Client: The target is a bacterial MbtH domain-containing protein.

Target sequence: MSWGDETTVFDVVINHEEQYSIWPSYKPIPEGWRAVGRQGPKAECLAYIDEVWTDMRPLSLRRAMEAREAGGDAPAAQ

Starting nanobody: DVQLQESGGGLVQAGGSLRLSCAASGSILSFILLGWWRQAPGKEREFVARINILGSSRLADSVKGRFTISIDSAENTLALQMNRLKPEDTAVYYCFASHLDTYWGQGTQVTVSS

Consultant: All the structures and binding effects we discuss come from computation, not measurement.

Client: Numbering each chain sequentially, will the target be bound less tightly after changing the binder's R to I at position 50 and N to K at position 52?

Consultant: Yes, far less tightly, by prediction. In CDR2, R50 hydrogen-bonds to the backbone of target D50 and W53, which I50 cannot do. K52 takes over those bonds and forms a salt bridge with target D50, but the binder shifts and loses contacts elsewhere. The starting design remains the incumbent.

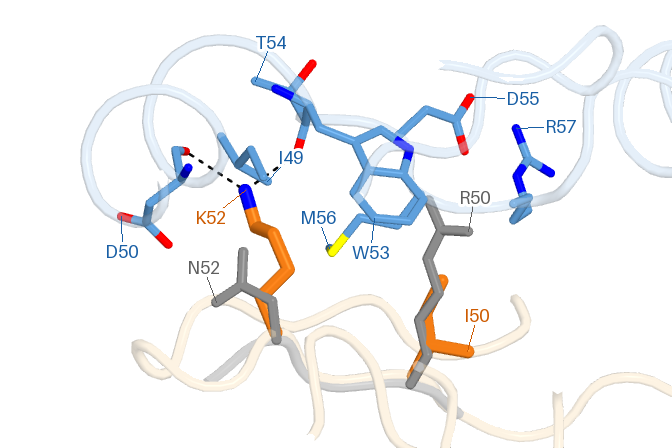
R to I at position 50 and N to K at position 52 near target D50 and W53, with the old binder overlaid on the new pose (old side chains gray, new orange, target blue). Dashes in these pictures mark polar contacts in a single prediction; the text follows the consensus of the predictions, so the two can differ.

Client: Is binding lost with S to A at position 30 and D to Y at position 101?

Consultant: No, it's predicted to be preserved. Position 30 in CDR1 only grazes target W3 either way, and position 101 in CDR3 gives up just a faint contact with target W33. Neither replacement is kept.

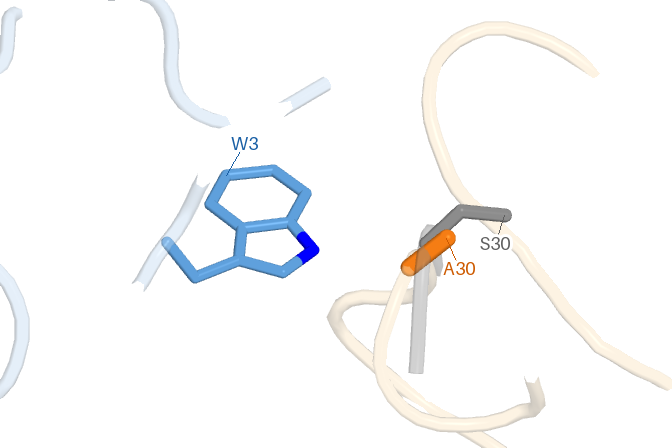
S to A at position 30, beside target W3.

Client: What happens to binding if we go with L to F at position 54 and S to A at position 56?

Consultant: Predicted binding gets weaker. These CDR2 residues face a target helix, L54 resting against A43 and L46, and S56 hydrogen-bonding to D50. The mutant docks differently, with F54 against target F10, W23 and P24, and A56 against L46. The ring may be too bulky for the original site.

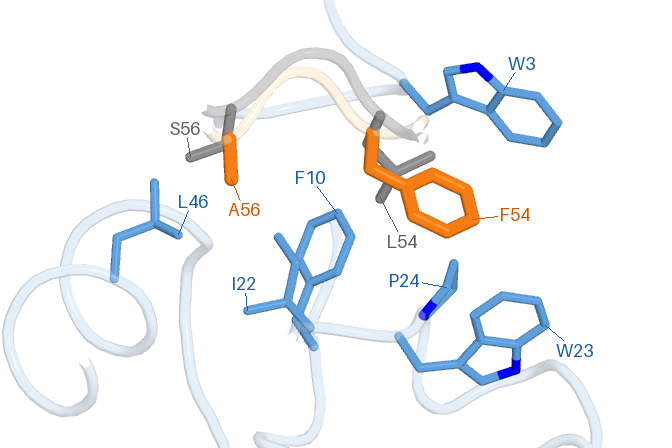
L to F at position 54 and S to A at position 56 near target F10, W23 and L46, with the old binder overlaid.

Client: What's the likely effect of I to L at position 53 and S to D at position 56?

Consultant: Likely no real change in binding. Like I53, L53 only brushes the target. D56 loses the hydrogen bond to target D50, as one might expect between two acids, so that bond seems dispensable. The incumbent stays.

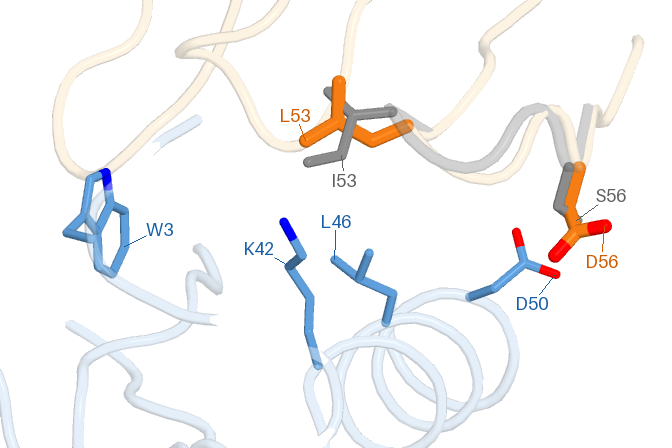
I to L at position 53 and S to D at position 56, near target L46 and D50.

Client: How's binding affected by R to L at position 50 and S to E at position 98?

Consultant: Very negatively, in the prediction, and no reliable pose emerges. Leucine cannot supply the binder arginine's hydrogen bonds. The replacement in CDR3 also puts a charge where S98 skims target Y20 and W53, so either could be responsible.

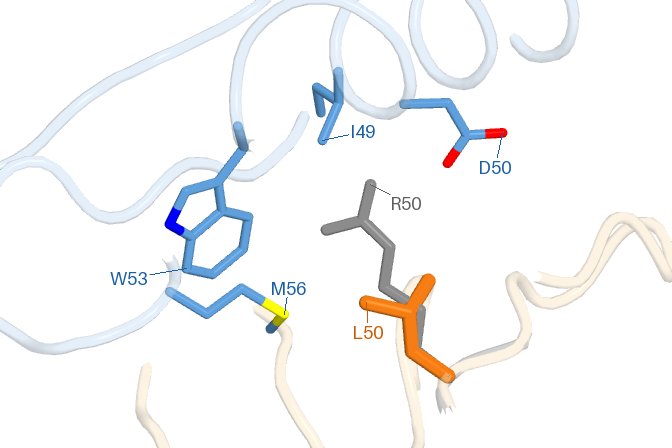
R to L at position 50, overlaid on the earlier pose near target D50, W53 and M56.

Client: Say we engineered L to Q at position 33 and N to Q at position 52 into the binder. Gain, loss, or no real change in binding?

Consultant: A large predicted loss, with no dependable docking. Binder L33 in CDR1 lies against target W53 and M56, a greasy patch that probably suits glutamine poorly. Q52 also lengthens the side chain that hydrogen-bonds to target D50.

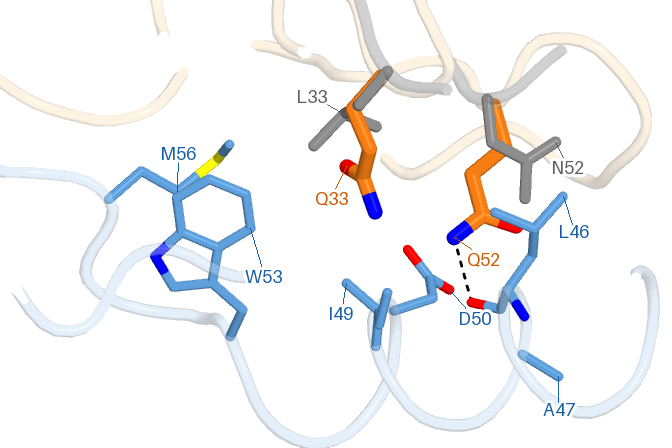
L to Q at position 33 and N to Q at position 52, near target D50, W53 and M56.

Client: Will the target be bound less tightly after R to L at position 50 and L to F at position 100?

Consultant: Yes, much less tightly, as modelled, and the pose is uncertain. The binder again lacks its arginine. L100 in CDR3 nestles against target W23 and W33, where a ring might crowd, but this mutant cannot separate the two effects.

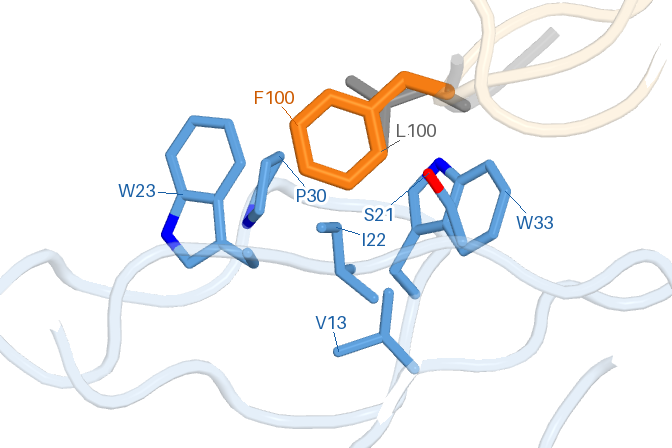
L to F at position 100, near target S21, W23 and W33.

Client: Is binding lost with S to G at position 56 and H to F at position 99?

Consultant: No, it's expected to hold steady. Both side-chain hydrogen bonds disappear, binder S56 to target D50 and binder H99 to target S21. F99 keeps the contact with target W3 and adds W23, which may compensate. We keep the incumbent.

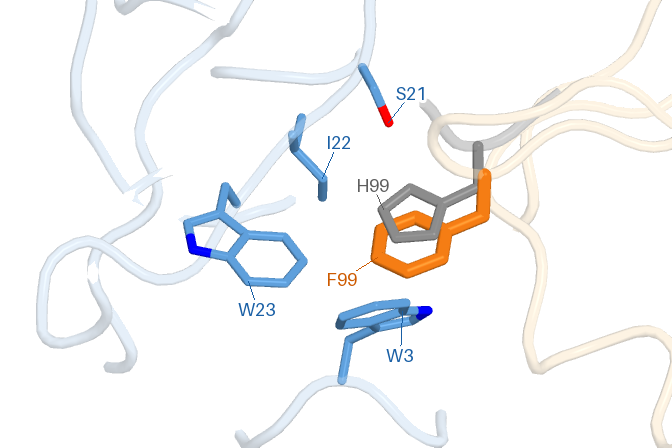
H to F at position 99, near target W3, S21 and W23.

Client: What happens to binding if we go with L to F at position 54 and L to P at position 100?

Consultant: It gets far weaker in the prediction. Binder L100 makes a backbone hydrogen bond to target S21, but P100, which has no backbone NH, ends up by target N15, H16 and W33. Both F54 mutants dock in a new way, casting suspicion on that ring too.

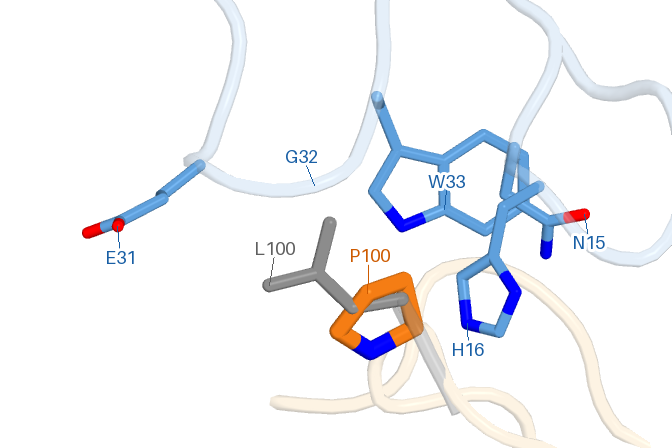
L to P at position 100 near target N15, H16 and W33, with the old binder overlaid.

Client: What's the likely effect of I to V at position 32 and H to Y at position 99?

Consultant: Binding likely stays about level, so neither is adopted. V32 in CDR1 still meets target S21, I22 and L46, while Y99 hydrogen-bonds to the backbone of target I22 instead of to S21. Binder N52 loses its bond to target D50, as binder R50 and R58 gain salt bridges there.

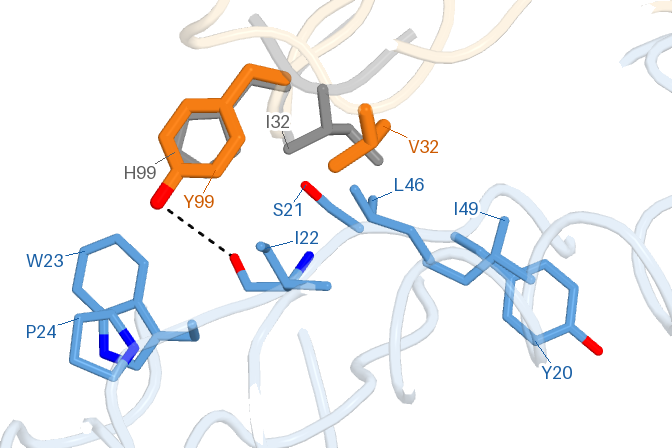
I to V at position 32 and H to Y at position 99, near target S21, I22 and L46.

Client: How's binding affected by R to K at position 50 and R to V at position 58?

Consultant: It's predicted to fall sharply. K50 leans on target M56 without arginine's backbone bonds, and V58 in CDR2 loses the bond to target D50's backbone. Positive charge alone seems insufficient at binder position 50; arginine's broad, hydrogen-donating tip may be what matters.

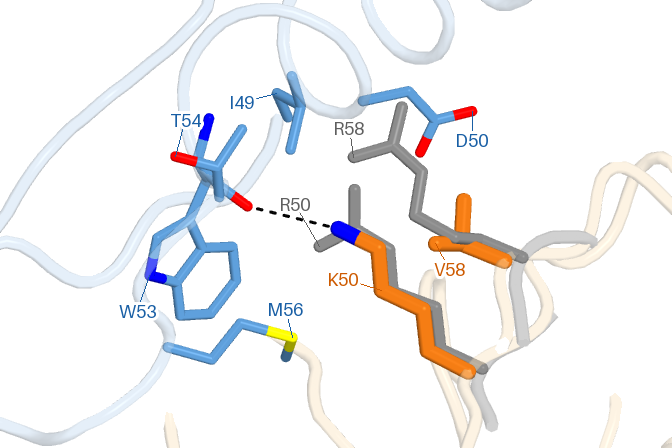
R to K at position 50 and R to V at position 58, near target D50, W53 and M56.

Client: Say we engineered R to I at position 58 and L to I at position 100. Gain, loss, or no real change?

Consultant: A predicted gain, making this mutant the incumbent. I58 rests against target D50 instead of hydrogen-bonding to it. I100 keeps its backbone bond to target S21 and its contacts with W23 and W33, and now presses against S21 too. A snugger fit may help, though neither replacement can claim sole credit.

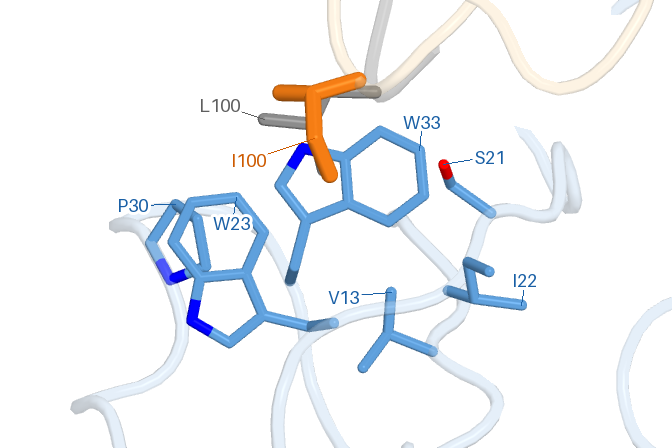
L to I at position 100, near target S21, W23 and W33.

Client: Will the target be bound less tightly after N to D at position 52 and F to Y at position 96?

Consultant: Yes, predicted binding drops steeply, with no trustworthy pose. D52 would face target D50, acid against acid. Y96 adds a hydroxyl to the CDR3 ring that lies against target M56, which could also hurt.

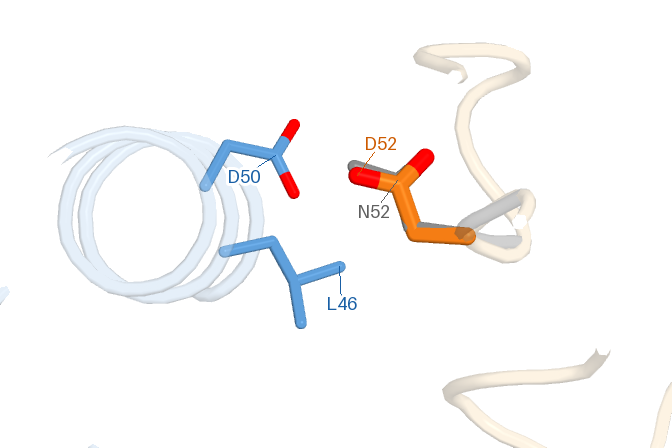
N to D at position 52, overlaid on the earlier pose near target L46 and D50.

Client: Is binding lost with N to R at position 52 and I to T at position 100?

Consultant: Yes, computed binding declines heavily and the docking is unresolved. Arginine complements the charge of target D50 but may be too long here. T100 also offers target W23 and W33 a smaller, more polar partner.

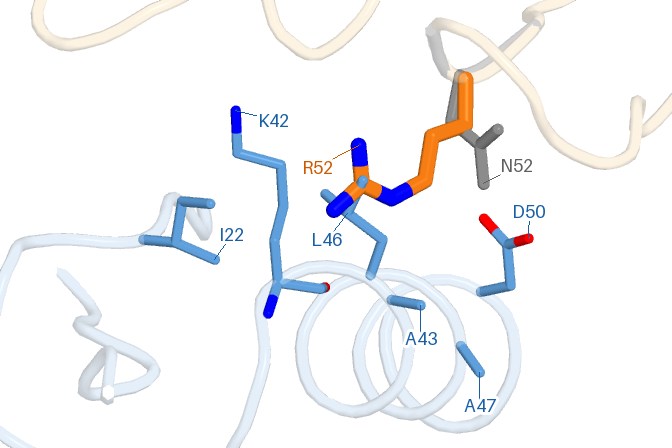
N to R at position 52, overlaid on the earlier pose near target L46 and D50.

Client: What happens to binding if we go with I to F at position 53 and F to M at position 96?

Consultant: It's predicted to improve, and both join the incumbent. Where I53 only skims target K42 and L46, F53 settles against them and reaches W3 and I22. M96 has less contact with target M56, so the ring at 53 is the likelier cause, though it isn't isolated. Binder L29 gains a backbone bond to target W3, while I100 loses its bond to target S21.

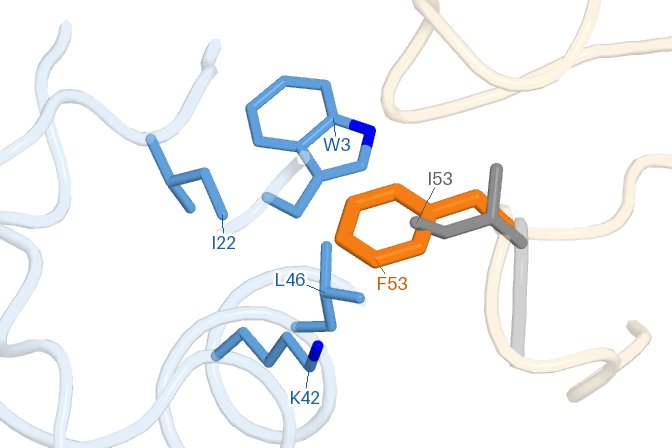
I to F at position 53, near target W3, I22, K42 and L46.

Client: What's the likely effect of L to V at position 29?

Consultant: Likely a loss in binding. This CDR1 residue keeps its backbone bond to target W3, so the contacts don't explain the decline. L29 stays.

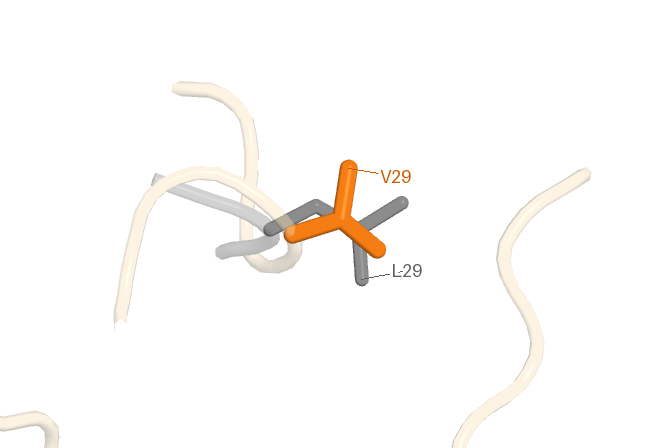
L to V at position 29, with no target residue close enough to draw.

Client: How's binding affected by R to I at position 50 and T to P at position 102?

Consultant: Severely for the worse, by prediction, with no settled pose. In the incumbent, R50 forms a salt bridge with target D50, bonds to W53's backbone and touches M56. T102 only grazes target Q19, so losing arginine is the likelier cause, although proline could distort CDR3.

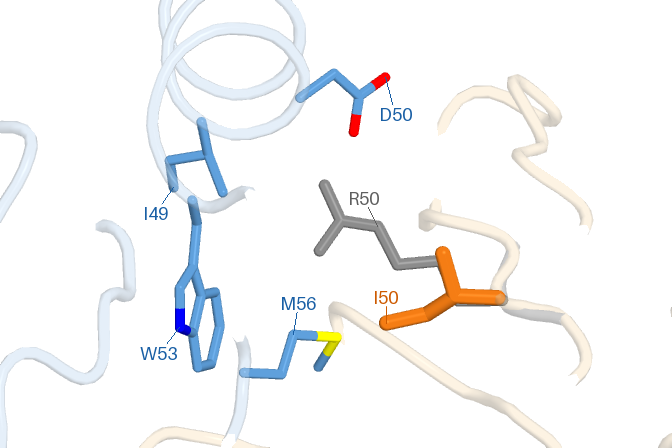
R to I at position 50, overlaid on the earlier pose near target D50, W53 and M56.

Client: Say we engineered L to I at position 33 and I to L at position 100. Gain, loss, or no real change?

Consultant: No real change is predicted, and the incumbent stands. I33 keeps target W53 and adds M56, while L100 meets target W23 and W33 just as I100 does. Both sites seem to accept either isomer.

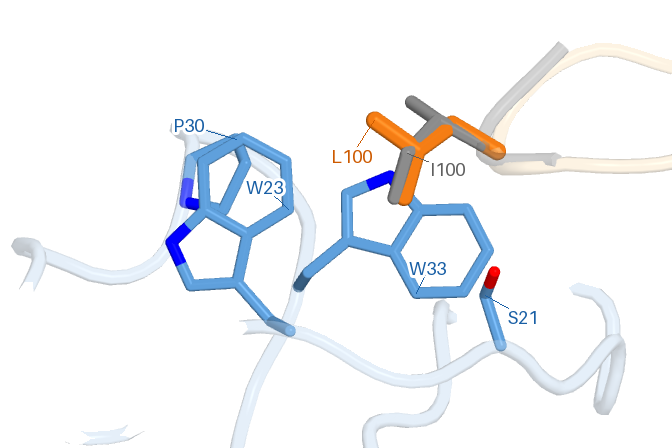
I to L at position 100, near target W23 and W33.

Client: Will the target be bound less tightly after S to T at position 98?

Consultant: No, more tightly, as modelled, so T98 enters the incumbent. Both residues make only slight contact with target W53, which leaves the gain unexplained.

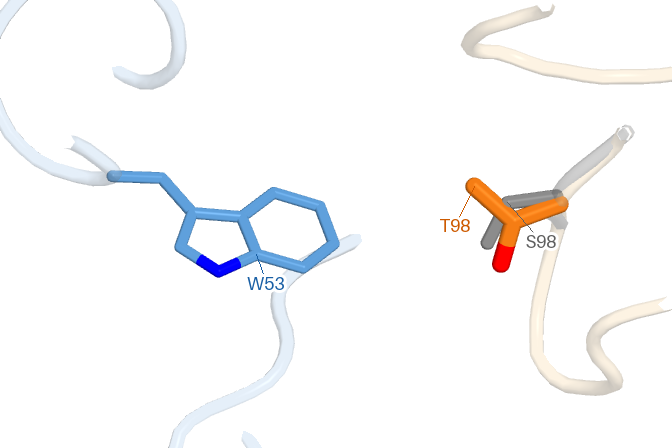
S to T at position 98, beside target W53.

Client: Which design is best overall?

Consultant: That last mutant, carrying F53, I58, M96, T98 and I100. It is predicted to bind far better than the start, with a confidently modelled interface.

Final sequence: DVQLQESGGGLVQAGGSLRLSCAASGSILSFILLGWWRQAPGKEREFVARINFLGSSILADSVKGRFTISIDSAENTLALQMNRLKPEDTAVYYCMATHIDTYWGQGTQVTVSS

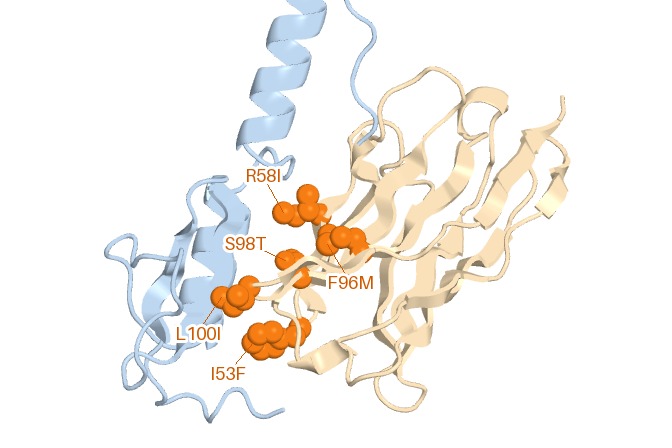
The whole final complex, target pale blue and binder pale orange, with side chains that differ from the start as orange spheres.

Client: What does this target want from a binder?

Consultant: The predictions favor arginine at binder position 50, engaging target D50, W53 and M56, and asparagine at 52. Every mutant replacing either fares far worse, though always with a second replacement.

They also favor a hydrophobic surface: phenylalanine at 53 against target W3, I22, K42 and L46, leucine at 54 on that same helix, and aliphatic side chains at 32, 33 and 100, the last against target W23 and W33. Leucine at 29 and threonine at 98 are preferred for unclear reasons, and I58 and M96 arrive in improving pairs. Positions 30, 56 and 101 look tolerant, and 99 accepts several aromatic rings.

With the caveat that these come from paired replacements, the predictions argue against phenylalanine at 54, glutamine at 33, glutamate at 98, and proline, threonine or phenylalanine at 100.